# Mutating an antibody Fv against a Xanthomonadaceae nuclease

The target was a putative flap endonuclease-1-like 5' DNA nuclease from Xanthomonadaceae.

Target sequence: MPFATHERERLLAAHGVGPTVIARLEQIGYHTFADLAQATPADINAQIAAMLGTTCWRNSPQARTAIANAIAVAQAQSPNTSSKKSSIIR

Starting Fv, numbered sequentially along each chain: VH: EVQLVQSGAEVKKPGASVKVSCKASGYTFTTYIIHWVRQAPGQGLEWIGYINPKNGGTTYRRKFQGRVTMTADTSTSTVYMELSSLRSEDTAVYYCARMGAGDDETARSYWGQGTLVTVSS VL: DVQVTQSPSSLSASVGDRVTITCRSSQSVKDIFGVDLLSWYLHKPGKAPQLLIYEASKRASGVPDRFSGSGSGTDFTLTISSLQPEDFATYYCQQVDDGVMTFGQGTKVEIK

Structure prediction before any mutation:
Amino acid sequence: MPFATHERERLLAAHGVGPTVIARLEQIGYHTFADLAQATPADINAQIAAMLGTTCWRNSPQARTAIANAIAVAQAQSPNTSSKKSSIIR
Amino acid sequence: EVQLVQSGAEVKKPGASVKVSCKASGYTFTTYIIHWVRQAPGQGLEWIGYINPKNGGTTYRRKFQGRVTMTADTSTSTVYMELSSLRSEDTAVYYCARMGAGDDETARSYWGQGTLVTVSS
Amino acid sequence: DVQVTQSPSSLSASVGDRVTITCRSSQSVKDIFGVDLLSWYLHKPGKAPQLLIYEASKRASGVPDRFSGSGSGTDFTLTISSLQPEDFATYYCQQVDDGVMTFGQGTKVEIK
């Protein structure tokens, strides 16, 4: 089950998050921002590595950055009154 | 030490179902996907599917879609594979496996001991 | 669906021989990091499969250095530089595409 179109568009805008990263998240069972926002980056990278039979996704700085950014996008979209979505503060 | 311990051999009649268990120990159960692979007599290895114990997400090879169900019980660190509408062709040794992750820079795979399922009249 | 074809289906060799097994995938096995998602397994009757090679060319933990893997993209080779009596087994290549694993049909290596 894929992410909703609006969720997918937001993910694709994040640095390092392309169609393959999104596919890996879907393949390991993440289908909504609500689910993804609850995940930890290290666990997701380990799950993808185990799915693919490789150490690359566990150990790659690029994979770690991509997954961290995807989670951050999902957390920024959580239902709340926060303006943190813009990431302009700081 | 990582271990995957499977349930014992089963003898089933055609049309029945079988549920094989795989109890994991020695690692954080929800961190790694568990694959199921079988080998029928005289045949090669055949991948069935996987389950992510963290969220219950599954992917099945198309030929098993509709007949296989994989589940995970985090309270017992056990995954299950249930295969329904059994046929004689389903006679095989069934393995659970944790693939593709090492603690350092090397990959290790960990396999259960295998469960023989015999489907006979 | 990705097709994975091994060659030969079986072979006979003597202890000490160099053995070469090939694996061809119908499409590239590379992921987005340029890593070939291709593994080699050894399987003996009554035992669980054993990972030999991952990422096309890397030896898994505890695998003797007589086993080596090479190739890239669609064409891959497992080489046993000096066959030992314990190497009598069936060898499988295995690739992953979109979370679906596919094993080759296997190569049975018989020691003479």
């Amino acid at each position: 089950m894929p992410f909703a179109t609006h969720e997918r568009e937001r993910l694709l805008a994040a640095h390092g998050v392309g169609p393959t990263v999104i596919a890996r998240l879907e393949q390991i069972g993440y289908h909504t921002f609500a689910d993804l926002a609850q995940a930890t980056p290290a666990d997701i990278n380990a799950q993808i590595a185990a799915m693919l039979g490789t150490t690359c996704w566990r150990n790659s700085p690029q994979a770690r950055t991509a997954i961290a950014n995807a989670i951050a996008v999902a957390q920024a979209q959580s239902p709340n009154t926060s303006s943190k979505k813009s990431s302009i503060i700081r | 030490e990582v271990q995957l311990v499977q349930s014992g051999a089963e003898v089933k009649k055609p049309g029945a179902s079988v549920k094989v268990s795989c109890k994991a120990s020695g690692y954080t159960f929800t961190t790694y996907i568990i694959h199921w692979v079988r080998q029928a007599p005289g045949q090669g290895l055949e991948w069935i599917g996987y389950i992510n114990p963290k969220n219950g997400g599954t992917t099945y090879r198309r030929k098993f879609q509709g007949r296989v169900t994989m589940t995970a019980d985090t309270s017992t660190s056990t995954v299950y594979m249930e295969l329904s509408s059994l046929r004689s062709e389903d006679t095989a040794v069934y393995y659970c496996a944790r693939m593709g992750a090492g603690d350092d820079e090397t990959a290790r795979s960990y396999w259960g001991q295998g469960t023989l399922v015999t489907v006979s009249s | 669906d990705v097709q994975v074809t091994q060659s030969p289906s079986s072979l006979s060799a003597s202890v000490g021989d160099r053995v070469t097994i090939t694996c061809r995938s119908s499409q590239s096995v590379k992921d987005i990091f340029g890593v070939d998602l291709l593994s080699w397994y050894l399987h003996k009757p009554g035992k669980a499969p054993q990972l030999l090679i991952y990422e096309a060319s890397k030896r898994a933990s505890g695998v003797p250095d007589r086993f080596s893997g090479s190739g890239s993209g669609t064409d891959f080779t497992l080489t046993i530089s000096s066959l030992q009596p314990e190497d009598f087994a069936t060898y499988y290549c295995q690739q992953v595409d979109d979370g679906v694993m596919t094993f080759g049909q296997g190569t049975k290596v018989e020691i003479k």

All structures and binding outcomes described here were computed, not measured.

1. The first variant changed heavy-chain T to H at position 31 and Y to D at position 50, plus light-chain F to L at position 33. T31 had grazed target D43, Y50 had contacted target M51 and hydrogen-bonded to the Q27 backbone, and F33 had rested against target W57, Q62 and A63. Predicted affinity fell sharply. No reliable complex emerged, possibly because two aromatic contacts were removed together.

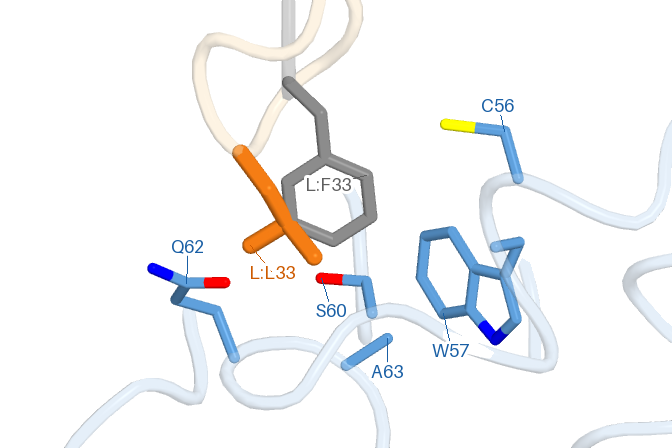
Light-chain F to L at position 33 near target W57, Q62 and A63, with the old side chain gray, the new orange and the target blue. These views use one predicted model apiece and draw its polar contacts as dashes; a bond that most other predictions lack is treated as absent in the text.

2. This variant changed heavy-chain Y to H at position 50, G to L at position 57 and A to T at position 107. Y50 had bridged target Q27 and M51, while G57 and A107 had skimmed target G29 and T55, respectively. With these mutations, the binder was predicted to hold far less firmly. Its placement was uncertain, though losing Y50 was again a plausible cause.

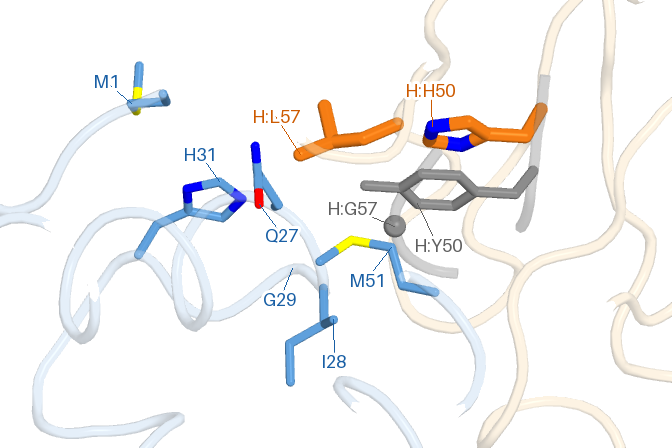
Heavy-chain Y to H at position 50 and G to L at position 57, near target Q27, G29 and M51.

3. Consider heavy-chain G to A at position 100 and A to S at position 101, with light-chain V to T at position 35. G100 had brushed target G53 through T55, A101 had grazed target R58, and V35 had contacted target C56. Relative to the running best, predicted affinity was raised, and all three mutations were kept. A100 settled against target G53, T35 retained its predecessor's contact, and S101 had no consistent partner. The added methyl at 100 may have improved the fit.

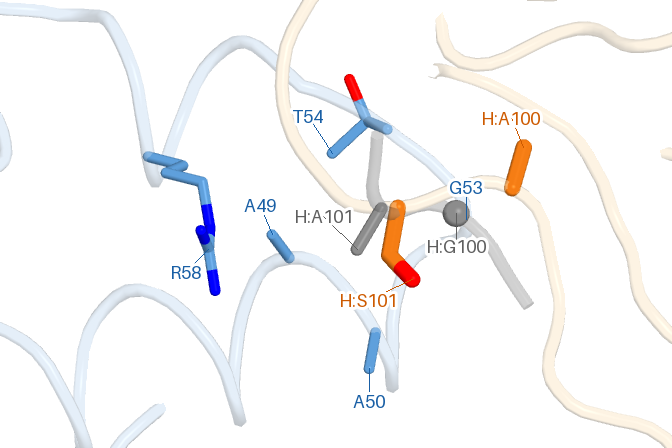
Heavy-chain G to A at position 100 and A to S at position 101, near target G53 and R58.

4. Heavy-chain H to Y at position 35 replaced a residue hydrogen-bonded to the backbone of target A50 and M51. Predicted affinity went down. Y35 kept only the M51 bond, and heavy-chain Y32 lost target A50 and R58, suggesting that the larger ring displaced its neighbors despite some new contacts elsewhere.

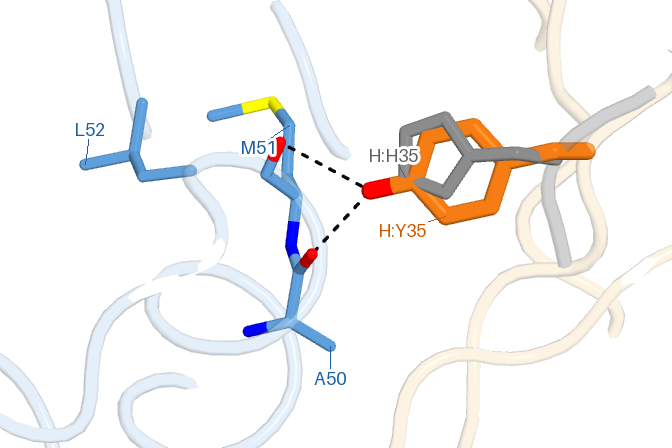
Heavy-chain H to Y at position 35, near target A50, M51 and L52.

5. Next came heavy-chain I to N at position 33 and G to D at position 102, with light-chain E to F at position 55. I33 had nestled against target I28, A50 and M51, G102 had skimmed target T55 and R58, and E55 had hydrogen-bonded to target T54 through C56. With these, the modelled binder held far less firmly. No dependable structure resulted, but swapping polarity at both a hydrophobic contact and a hydrogen-bonding site probably hurt.

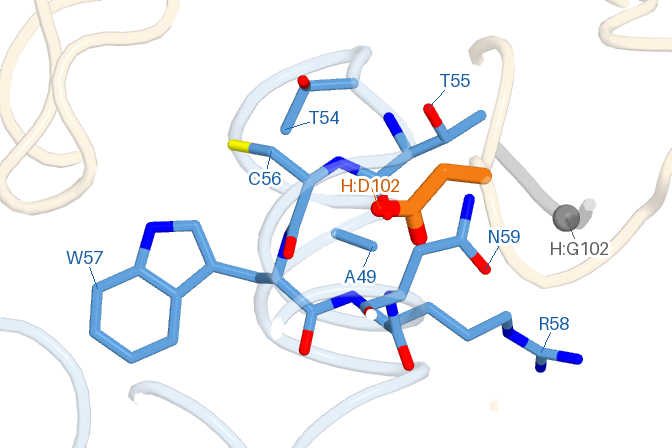
Heavy-chain G to D at position 102, overlaid on the earlier pose near target T55 and R58.

6. Consider light-chain V to T at position 96 and G to P at position 99. V96 had contacted target L52, and G99 had grazed target Q27 and M51. Predicted affinity rose above the running best, and both mutations were kept. T96 preserved the L52 contact and added a hydrogen bond to its backbone, while P99 leaned against Q27. Either the valine-sized hydrogen-bond donor or the proline ring could have helped.

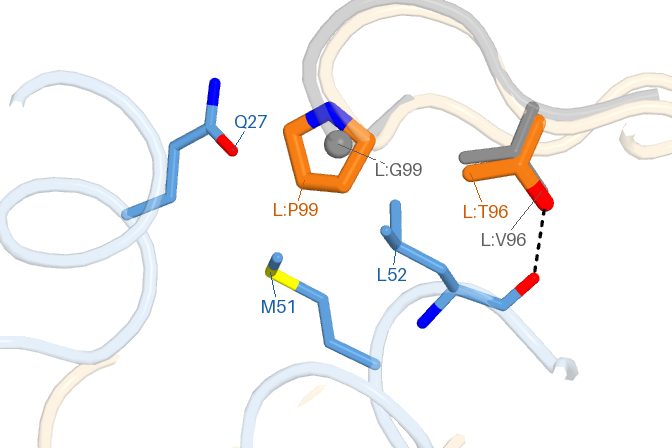
Light-chain V to T at position 96 and G to P at position 99, near target Q27 and L52.

7. This variant combined heavy-chain S to V at position 101 with light-chain E to H at position 55 and D to W at position 98. S101 had brushed target R58, E55 had bonded to target T54 through C56, and D98 had formed a salt bridge with target R24. Predicted affinity dropped steeply. V101 met target A49 and A50, and W98 met target A23 and Q27, but the salt bridge vanished and H55 kept only some hydrogen bonds. The polar losses apparently outweighed the new packing.

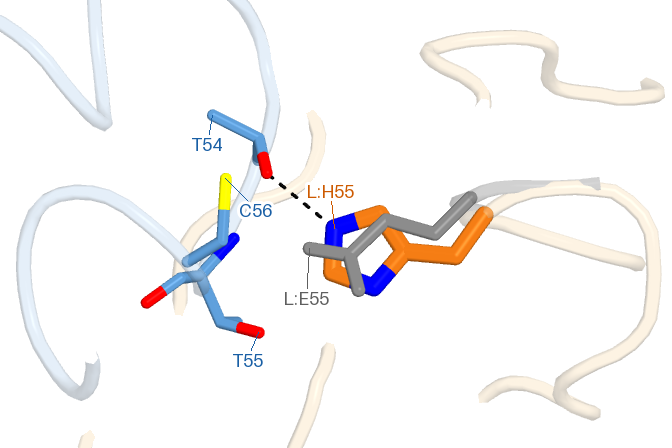
Light-chain E to H at position 55, near target T54, T55 and C56.

8. Heavy-chain G to Y at position 57 altered a site with no consistent target contact. With tyrosine, the binder was predicted to hold more firmly and became the running best. The ring lay across target Q27, I28 and G29, probably making better use of that surface, although heavy-chain N55 and A100 lost some packing.

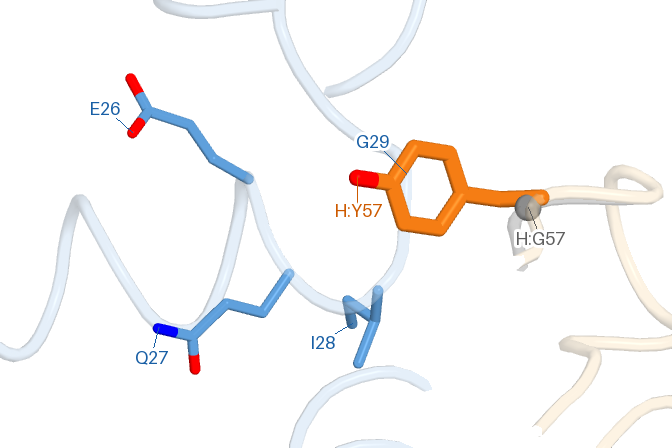
Heavy-chain G to Y at position 57, near target Q27, I28 and G29.

9. Consider heavy-chain H to L at position 35, K to S at position 54 and S to K at position 101. H35 had bonded to the target M51 backbone, K54 had grazed target Y30 and Q47, and S101 by now contacted target A49 and A50. Against the running best, predicted affinity was greatly lowered. L35 lost contact, S54 only brushed Q47, and K101 sat near target R58. The missing hydrogen bond and charge repulsion were likely contributors.

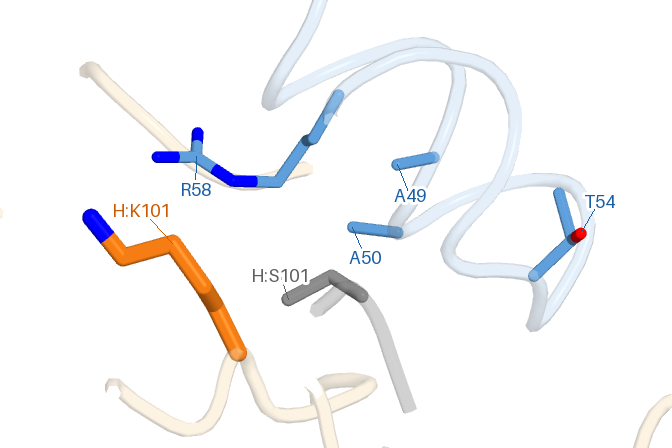
Heavy-chain S to K at position 101, near target A49, A50 and R58.

10. Heavy-chain I to W at position 33 and N to Q at position 55 accompanied light-chain P to V at position 99. I33 had contacted target I28, A50 and M51, N55 had bonded to the I28 backbone, and P99 had touched target Q27. Predicted affinity fell sharply. The binder could not be placed reliably, so crowding by tryptophan remained only a guess.

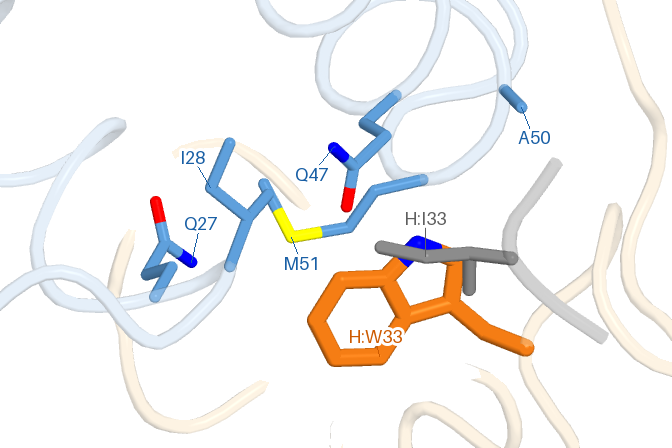
Heavy-chain I to W at position 33, near target I28, A50 and M51.

11. This variant changed light-chain S to D at position 39, Y to N at position 54 and P to Q at position 99. S39 had skimmed target G53, while framework Y54 had rested on target T55 and P99 on target Q27. With these, the modelled binder held about as firmly, and the running best stood. D39 remained peripheral, N54 hydrogen-bonded to the G53 backbone, and Q99 still met Q27, suggesting an even trade.

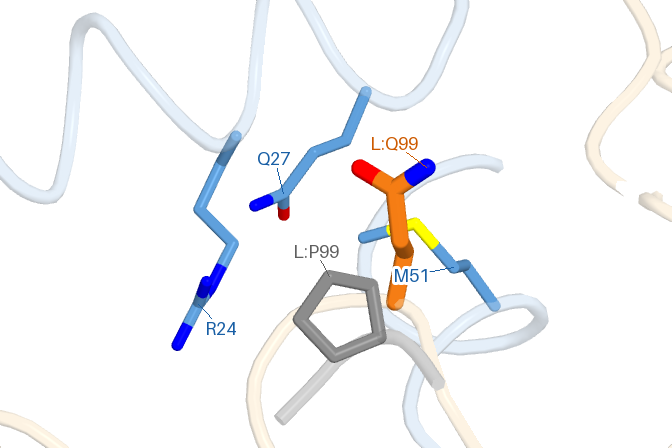
Light-chain P to Q at position 99, near target R24, Q27 and M51.

12. Consider heavy-chain Y to T at position 50, with light-chain L to Q at position 37 and S to Y at position 39. Y50 had engaged target Q27 and M51, L37 had lain against target L52 and T54, and S39 had grazed target G53. Predicted affinity sank far below the running best. No trustworthy complex emerged, perhaps because hydrophobic cover for M51 and L52 was reduced.

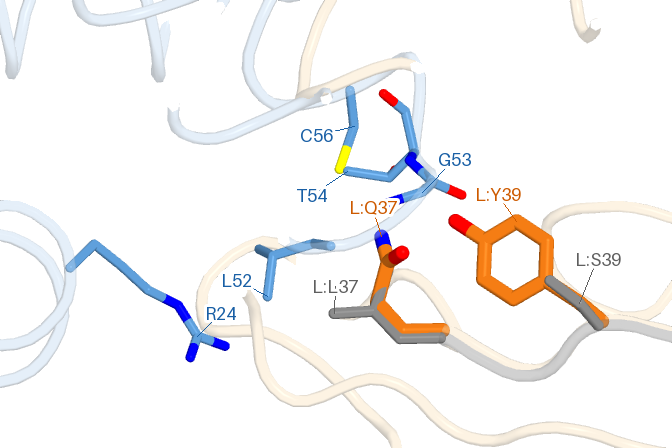
Light-chain L to Q at position 37 and S to Y at position 39, overlaid on the earlier pose near target L52 through T54.

13. Next came heavy-chain I to V at position 33, Y to W at position 57 and M to Y at position 99. I33 had contacted target I28, A50 and M51, Y57 had covered target Q27 through G29, and M99 had brushed target A50 and G53. Predicted affinity went up, and all three were kept. V33 retained A50 and M51, W57 bonded to the Q27 backbone and reached target H31, and Y99 pressed against G53. The rings may have improved coverage, though no mutation was tested alone.

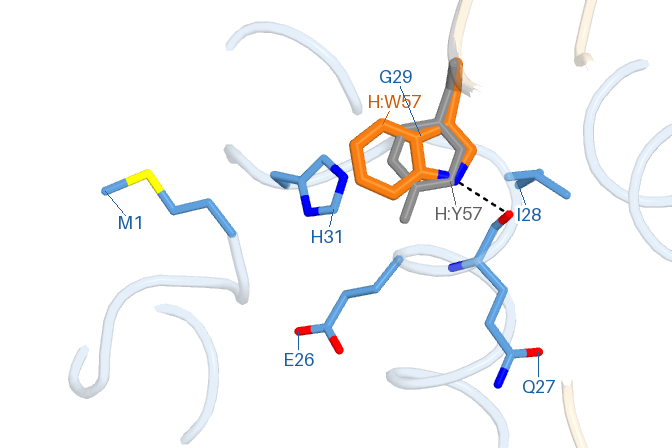
Heavy-chain Y to W at position 57, near target Q27, G29 and H31.

14. Heavy-chain T to R at position 31 and G to I at position 102 joined light-chain S to Y at position 39. All had made only glancing contacts, including target D43, R58 and G53, respectively. With these, the binder was predicted to hold much less firmly. R31 formed a salt bridge with D43 but approached positively charged R58, I102 grazed R58, and Y39 bonded to the target L52 and G53 backbone. Repulsion and lost contacts at heavy-chain Y32, K54 and A100 probably outweighed the gains.

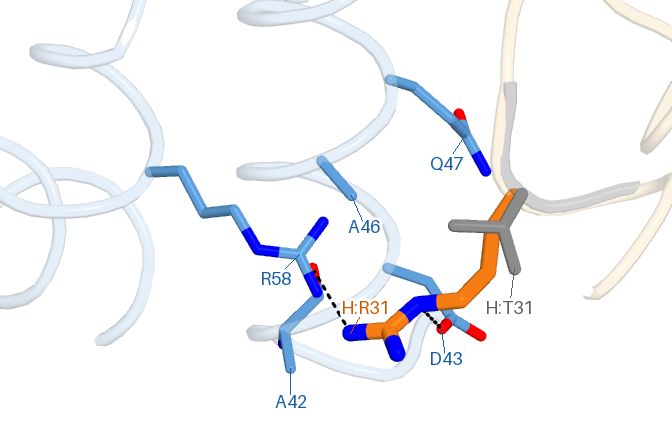
Heavy-chain T to R at position 31, near target D43, A46 and R58.

15. Consider heavy-chain W to Y at position 57 and G to S at position 102. W57 had engaged target Q27 through G29 and H31, while G102 had skimmed target T55, R58 and N59. Predicted affinity was essentially level with the running best, which was retained. Y57 covered Q27 through G29 without the hydrogen bond, and S102 stayed peripheral, suggesting that either aromatic ring served.

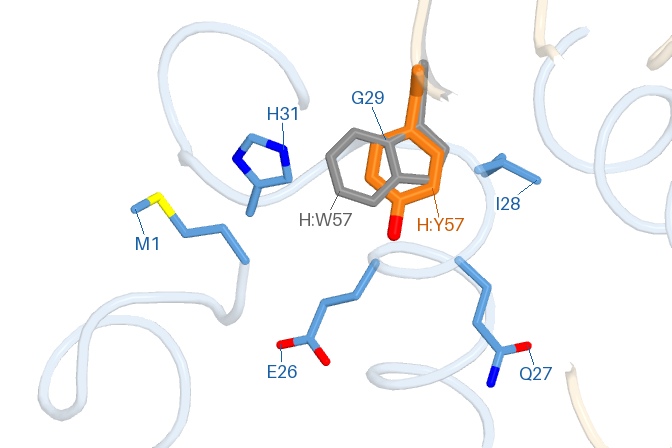
Heavy-chain W to Y at position 57, near target Q27, G29 and H31.

The best design overall was variant 13, which also carried the mutations of variants 3, 6 and 8. Its predicted affinity far exceeded the starting design's, and its interface was modelled with confidence.

Final sequence: VH: EVQLVQSGAEVKKPGASVKVSCKASGYTFTTYVIHWVRQAPGQGLEWIGYINPKNGWTTYRRKFQGRVTMTADTSTSTVYMELSSLRSEDTAVYYCARYASGDDETARSYWGQGTLVTVSS VL: DVQVTQSPSSLSASVGDRVTITCRSSQSVKDIFGTDLLSWYLHKPGKAPQLLIYEASKRASGVPDRFSGSGSGTDFTLTISSLQPEDFATYYCQQTDDPVMTFGQGTKVEIK

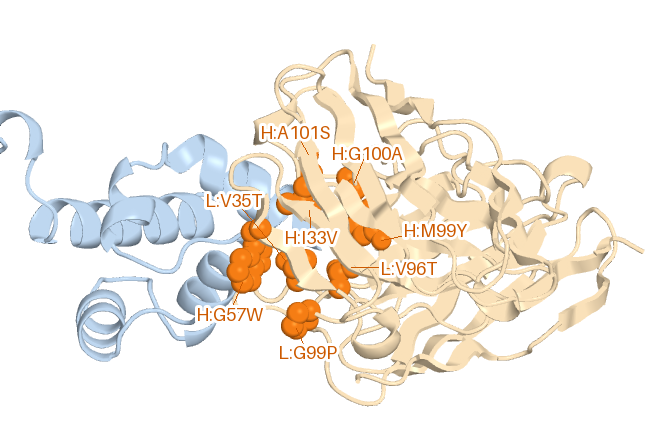
The final complex, with the target pale blue, the binder pale orange and side chains differing from the start as orange spheres.

The predictions favored surrounding target A50 through L52 with a modest aliphatic residue at heavy-chain 33, tyrosine at heavy-chain 50 and leucine at light-chain 37. They also favored hydrogen bonds to the target backbone from heavy-chain H35 and light-chain E55 and T96. The clearest gain was an aromatic residue at heavy-chain 57, over target Q27 through G29. Heavy-chain Y99 followed by small residues appeared to suit the surface around target G53, while aspartates (heavy-chain D103, and light-chain D31 and D97) paired with target R58 and R24, respectively.

The predictions disfavored tyrosine at heavy-chain 35. Less certainly, because those mutations came in groups, they also disfavored positive charge near target R58, replacing heavy-chain Y50 or light-chain E55, and polar or bulky residues at heavy-chain 33.